Student: The target is a bacterial PilZ domain-containing protein: MTREIVEKRRFPRHKVYTSGQLEMFDGSFPVSVEELSIEGLKIRSSGSVAPETHVAIRISVGRDIVFHGQVVWVMNMLTGEEHMYQMGLQIDAILDRGKEIIDIAEREILIQDLVVIIKRV

The starting minibinder is: SIKMRKKDYPEGLKEEILLDAMSAVMDDLEDLGFRGQADVSYLFQDENGNIVEGVPTDDQLLVLPIHVIDAKTGEERNIKAFIPVVIEEQ

Predicted starting complex, target first:
Amino acid sequence: MTREIVEKRRFPRHKVYTSGQLEMFDGSFPVSVEELSIEGLKIRSSGSVAPETHVAIRISVGRDIVFHGQVVWVMNMLTGEEHMYQMGLQIDAILDRGKEIIDIAEREILIQDLVVIIKRV
Amino acid sequence: SIKMRKKDYPEGLKEEILLDAMSAVMDDLEDLGFRGQADVSYLFQDENGNIVEGVPTDDQLLVLPIHVIDAKTGEERNIKAFIPVVIEEQ
Repeated sequence: MTREIVEKRRFPRHKVYTSGQLEMFDGSFPVSVEELSIEGLKIRSSGSVAPETHVAIRISVGRDIVFHGQVVWVMNMLTGEEHMYQMGLQIDAILDRGKEIIDIAEREILIQDLVVIIKRV
Repeated sequence: SIKMRKKDYPEGLKEEILLDAMSAVMDDLEDLGFRGQADVSYLFQDENGNIVEGVPTDDQLLVLPIHVIDAKTGEERNIKAFIPVVIEEQ
């Protein structure tokens, strides 16, 4: 059965490859950030958290950007050996150097700036 | 769907391409109001409905078993998503 996936998101998703940190109340672990937008992130790590868990993703690329969100799906990519997980997050807050950025247009600019910085390296 | 030219197949059907297609399905489920959890196994279904493991040879569907949770009701189900692998002639 063939089904073409129709883009339903209002904001562009940018494929990136940068390091970040997943932070929870009781711990943290490193992640690779693979996609970002103002509404969502896609990350990869040897660690995982269950769907519906609230987390923060910290990206420090010259300045400290923190995404607060909720894990909405988890894919375990390895079987029988070392586990690697890919996770999709829905974002509900973005902090730029500790300041929450509420305005949608400002978030779009922040994301564009971040993508430019990441891709220069 | 996964599309590639016949001359690039099967060597061009890399794990990362398969994972990208699977993650797109997970994103689509999120858009429909579901949360999901999957253990990736490279399972394929042939034209006769048989499930086989390994790199597909032809007209097959990549099968992704998913445990889904309806975000509104909390109801849980096990489903299968099918992702076509399409080999295009040059």

Where do they meet?

Tutor: Mainly along a target strand. The binder's second strand pairs with the backbone of target V72, V74 and N76, while its first helix covers target W73, M75 and M77, with charged residues alongside. All structures and effects on binding here come from prediction, not laboratory measurement.

Student: Binder A38 makes backbone hydrogen bonds with target V74 and N76, D31 grazes target K8 and R13, and E15 has no steady partner. Quick check on E15N/D31S/A38P: gain, loss or wash?

Tutor: A large predicted loss, with no reliable placement. Proline lacks the backbone NH used in strand pairing, making A38P a suspect, though it isn't tested alone.

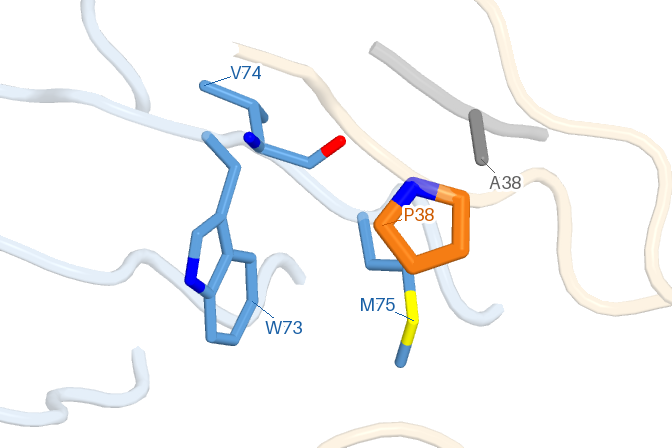
A38P, overlaid on the earlier pose near target W73, V74 and M75, with the old side chain gray, the new orange and target residues blue. Here and below, any dashes link polar atoms that lie close in one sampled model; the text goes by what most predictions agree on, which may be fewer bonds.

Student: Binder F34, L61 and P84 make no steady target contact. Does F34M/L61V/P84T enhance affinity?

Tutor: No, predicted affinity falls. The new residues also stay off the target. Binder S23 and R35 gain polar contacts, but S23 leaves target W73. The cause may be indirect.

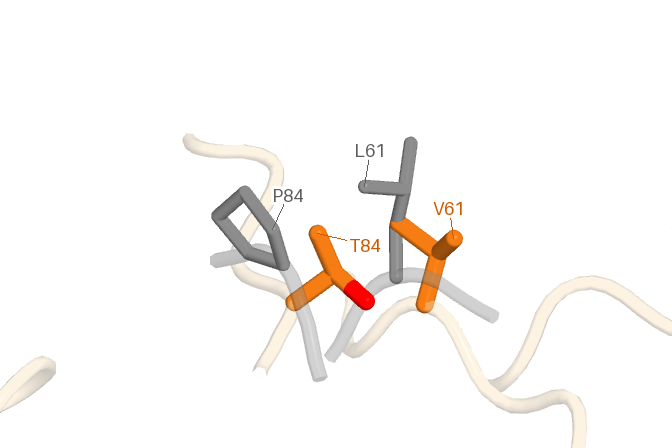
P84T and L61V, with no target residue close enough to draw.

Student: Is D31E alone, at that position grazing target K8 and R13, likely to gain or lose affinity?

Tutor: Likely neither, by the prediction. The longer acid forms a salt bridge with target R13 but approaches target E7, so attraction and repulsion may cancel.

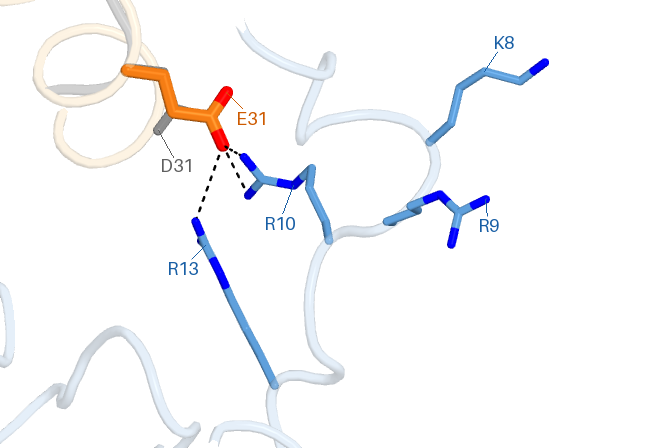
D31E beside target K8, R9, R10 and R13.

Student: Binder L19 rests on target M77, M26 on W73 and M75, and E30 on V72 while pairing with R9. L19I/M26Y/E30L: gain, loss or wash?

Tutor: A large modelled loss, with no dependable pose. Reshaping two hydrophobic contacts while removing a salt bridge probably spoils the helix's fit.

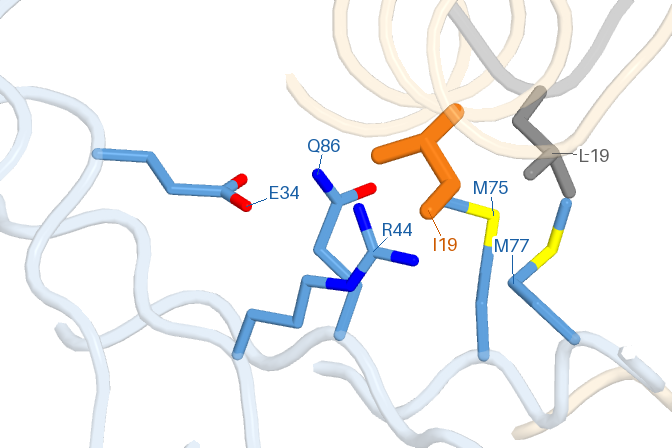
L19I near target R44, M75 and M77.

Student: Binder S23 hydrogen-bonds to target K42 and touches W73, R35 lies against target E52 and V72, and D39 bonds to N76. Does S23D/R35Y/D39N bind better?

Tutor: No, it is predicted to be far worse, and its position is uncertain. Aspartate might crowd the serine's space, and tyrosine removes a positive charge beside target E52, but the effects can't be separated.

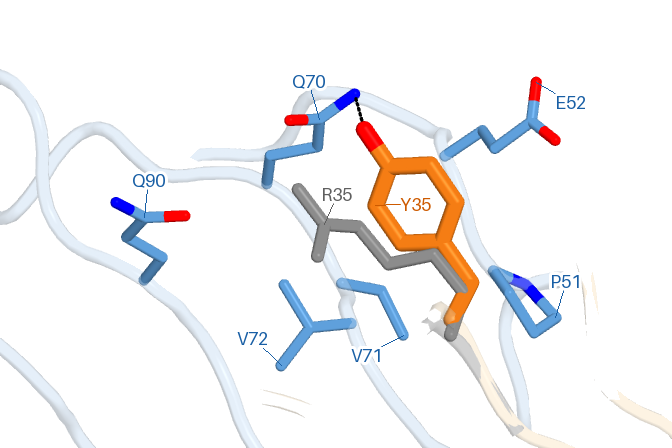
R35Y near target E52, Q70 and V72.

Student: How would you assess L19E/S23D/D31E, changing the contacts with target M77, with K42 and W73, and with K8 and R13?

Tutor: It is expected to lose heavily, with no convincing complex. D31E alone is tolerated, so suspicion falls on the acids at 19 and 23, beside hydrophobic surface and target E34 and E35.

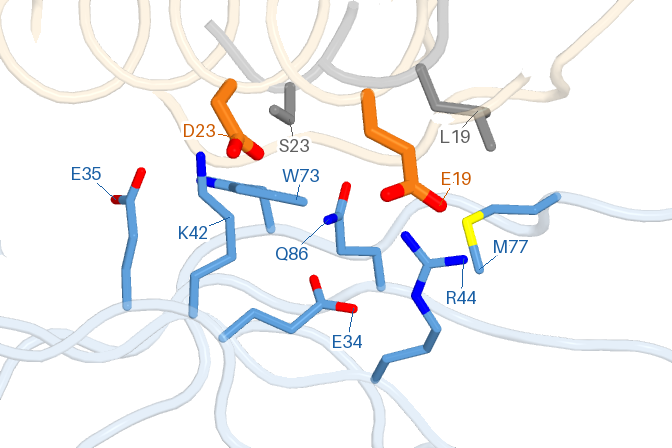
L19E and S23D, overlaid on the earlier pose near target E34, E35, K42 and M77.

Student: Binder F82 has no lasting target contact. F82Y: gain, loss or wash?

Tutor: A predicted wash. The added hydroxyl finds no steady partner on the target.

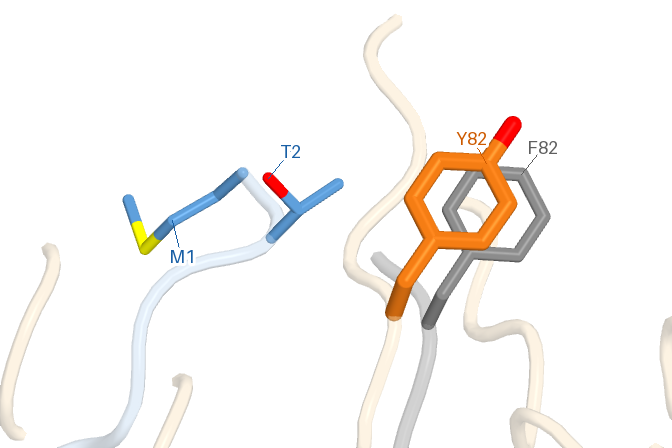
F82Y near target M1 and T2.

Student: Does F34A, in a binder loop with no steady target contact, enhance affinity?

Tutor: No, computed affinity drops. Alanine makes no contact either. Both replacements of F34 accompany losses, so the ring may support the loop between helix and strand.

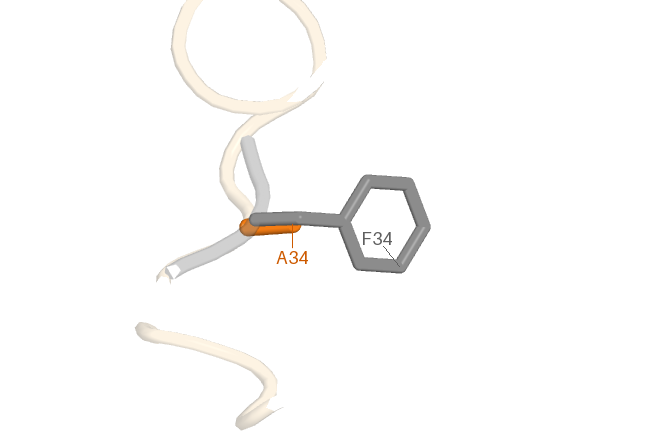
F34A, with no target residue within drawing range.

Student: Binder D20 brushes target K15, A38 pairs with the target strand, and V40 bonds to N76 while nestling against M75 and M77. Is D20T/A38N/V40F likely to gain or lose?

Tutor: Likely to lose a great deal, as the prediction settles on no pose. Phenylalanine may be too bulky at 40, though either other replacement could contribute.

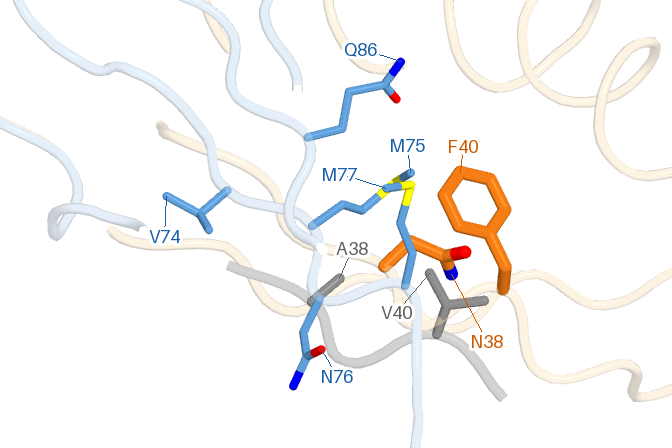
A38N and V40F, overlaid on the earlier pose beside target V74 through M77.

Student: Binder Q37 touches target P51, and D28 has no steady partner. D28I/Q37V: gain, loss or wash?

Tutor: A large predicted loss, without a trustworthy placement. Both trade polar side chains for branched hydrophobic ones, but the old contacts don't explain so large a drop.

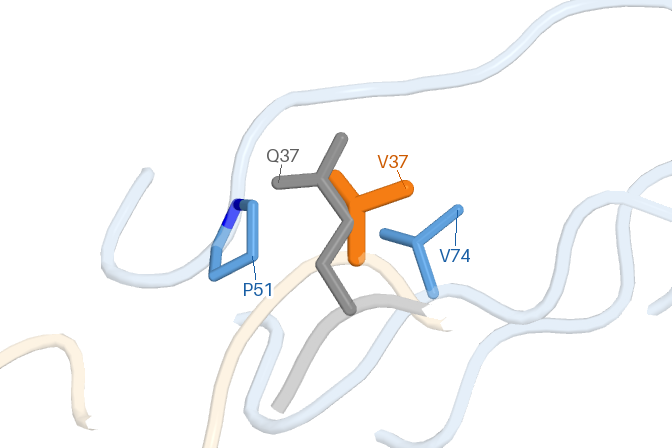
Q37V near target P51 and V74.

Student: Binder M22 leans on target M75, and V40 on M75 through M77. Does M22W/V40Q improve affinity?

Tutor: No, modelled affinity is lower. Tryptophan still touches target M75. Glutamine keeps the backbone bond to target N76 and reaches L78, but leaves M75, and that lost hydrophobic contact may matter.

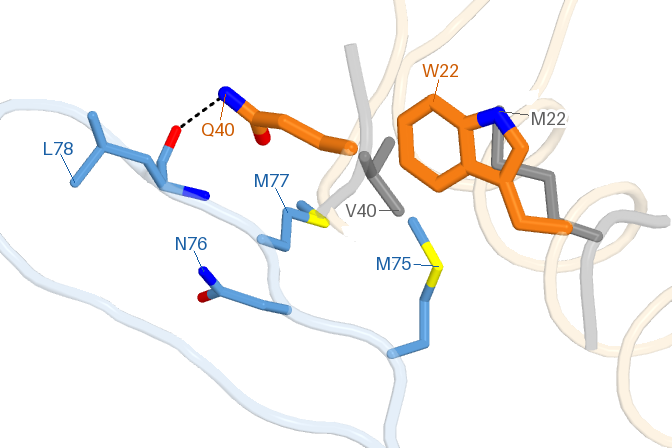
V40Q and M22W beside target M75 through L78.

Student: Binder A38 bonds through its backbone to target V74 and N76, and L61 is off the interface. What is your assessment of A38M/L61E?

Tutor: It is predicted to gain affinity, and becomes the best design so far. Methionine keeps the pairing and adds contact with target M75, while binder R35 gains a hydrogen bond to target Q90. E61 stays off the target, yet neither replacement can take sole credit.

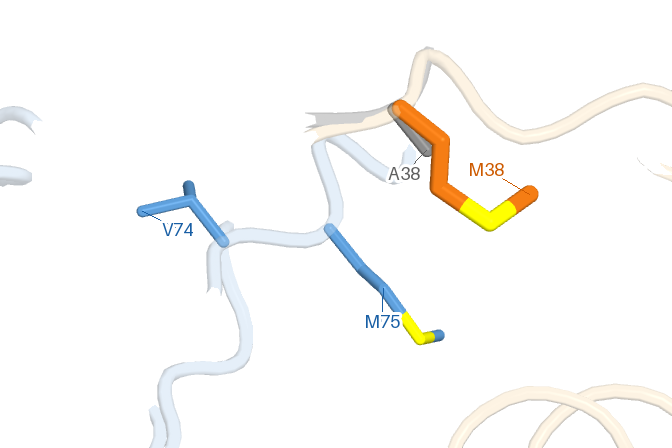
A38M beside target V74 and M75.

Student: Building on that, binder S23 touches target K42 and W73, G36 pairs with V72 and V74, and V40 with N76. S23H/G36T/V40Y: gain, loss or wash?

Tutor: A large computed loss, with no credible pose. Each replacement adds bulk at a close contact, so crowding is plausible.

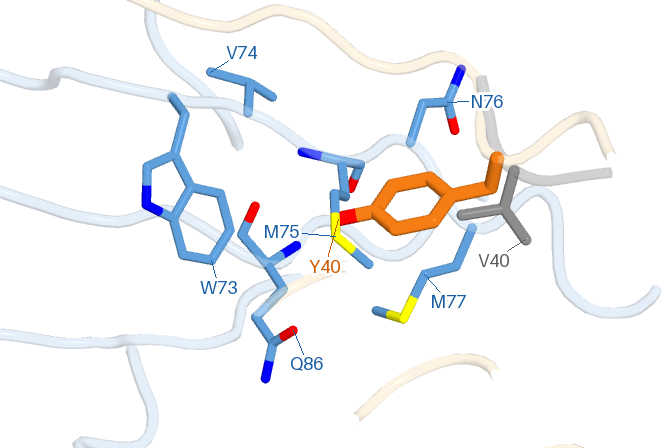
V40Y, overlaid on the earlier pose near target M75, N76 and M77.

Student: Binder D31 now forms a salt bridge with target R10, M38 touches M75, and I69 grazes E52. Does D31E/M38A/I69T beat the best design so far?

Tutor: Yes, predicted affinity rises, and this mutant is carried forward. A38 keeps the pairing but loses target M75, E31 only skims target E7 and R9, and T69 has no steady contact. Binder D27 loses both its repulsion with target E35 and its bridge to K42. These contacts don't explain the gain, but methionine at 38 appears dispensable.

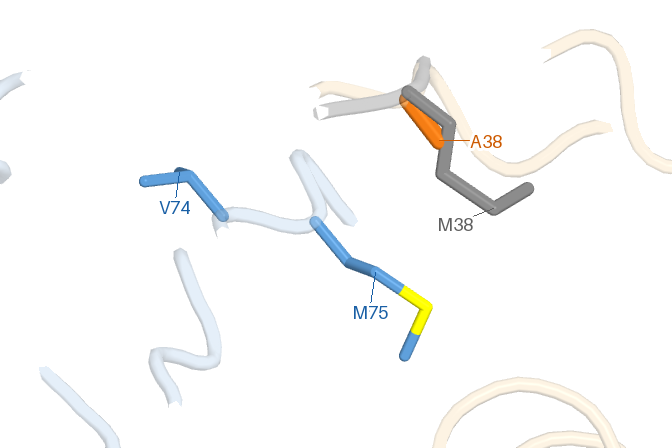
M38A beside target V74 and M75.

Student: Binder D20 now makes a salt bridge with target K15. Is D20Y likely to gain or lose?

Tutor: It is expected to lose affinity. The ring lies against target K15, which probably repays too little for the missing charge pair.

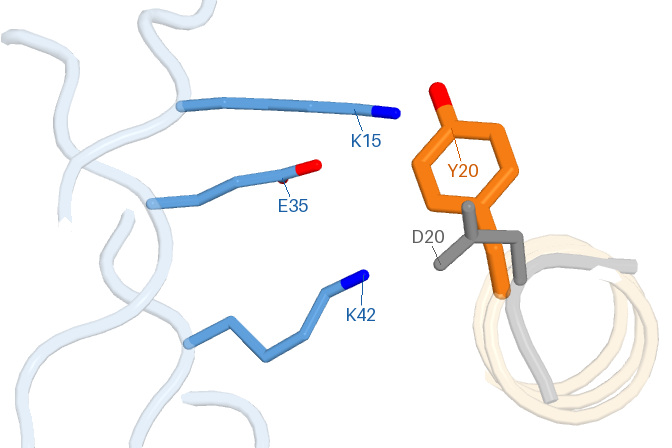
D20Y near target K15, E35 and K42.

Student: Binder M26 sits on target W73 and M75. M26R: gain, loss or wash?

Tutor: A large predicted loss, and the pose shifts. Arginine keeps those contacts and bonds to target Q86, but brings positive charge beside target K42. Binder D20 and S23 lose their bonds to target K15 and K42. This spot seems to need an uncharged, hydrophobic side chain.

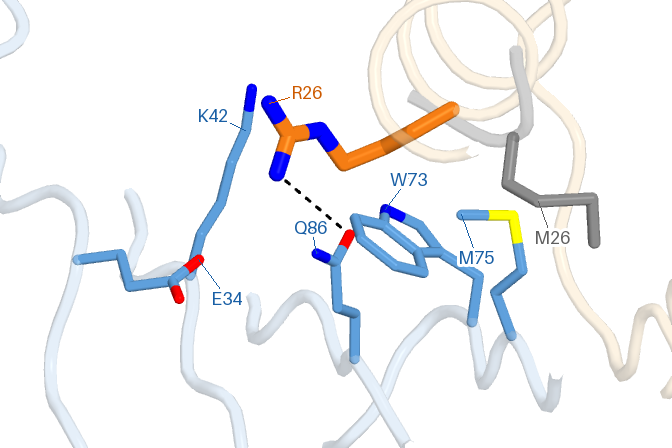
M26R near target K42, W73, M75 and Q86.

Student: Binder M4, in the first strand, has no steady target contact. Does M4L enhance affinity?

Tutor: Yes, in the prediction, making it the best design so far. Leucine stays off the target too, but binder E15 and M22 reach target T79, and M22 also meets M77, while some contacts with target W73 and E52 fade. Altered packing within the binder may be reseating the helix.

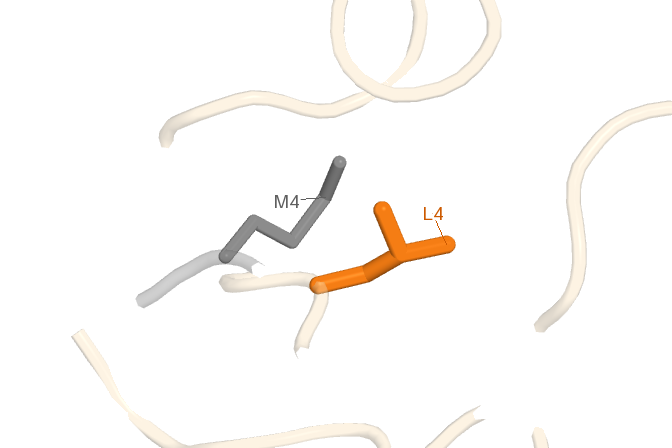
M4L, with no target residue near enough to show.

Student: Binder I51 is in a loop, without a steady target contact. How do you assess I51P?

Tutor: Predicted affinity roughly holds, so it isn't kept. Proline makes no contact, and the bond from binder E15 to target T79 disappears, suggesting that bond matters little.

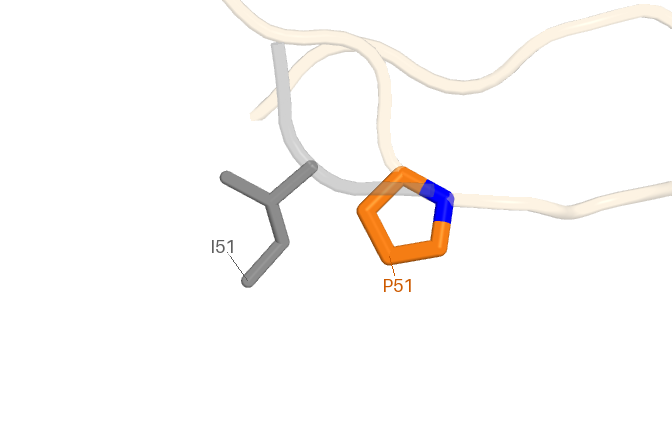
I51P, with no target residue close enough to draw.

Student: Which design is best overall?

Tutor: The one carrying M4L/D31E/L61E/I69T, predicted to bind far better than the start, with a confidently modelled interface. Its sequence is: SIKLRKKDYPEGLKEEILLDAMSAVMDDLEELGFRGQADVSYLFQDENGNIVEGVPTDDQELVLPIHVTDAKTGEERNIKAFIPVVIEEQ

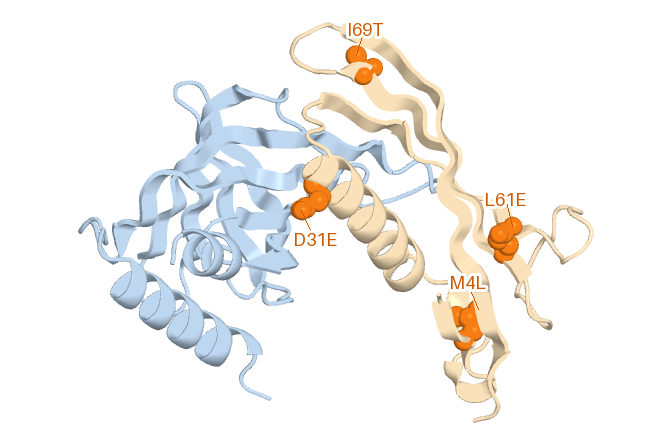
The final complex, with the target pale blue, the binder pale orange and side chains differing from the start as orange spheres.

Student: So what does this target want?

Tutor: The predictions favor a strand that pairs with target V72 through L78, using binder G36, A38 and V40. Position 38 accepts alanine or methionine, while compact valine seems to suit 40. They favor hydrophobic L19, M22 and M26 over target W73, M75 and M77, with small, polar S23 beside K42. Around that patch, the final model pairs binder D20 with target K15, D27 with R13 and K42, E31 with R10, and R35 with E52.

The clearest things to avoid are arginine at 26, losing the acid at 20 and trimming F34, which touches target W73 in the final model. Proline in the pairing strand, aromatics at 40 and acids at 19 or 23 also look unfavorable, though they appear only in combinations. Positions away from the target deserve attention too, as M4L improves predicted binding without touching it.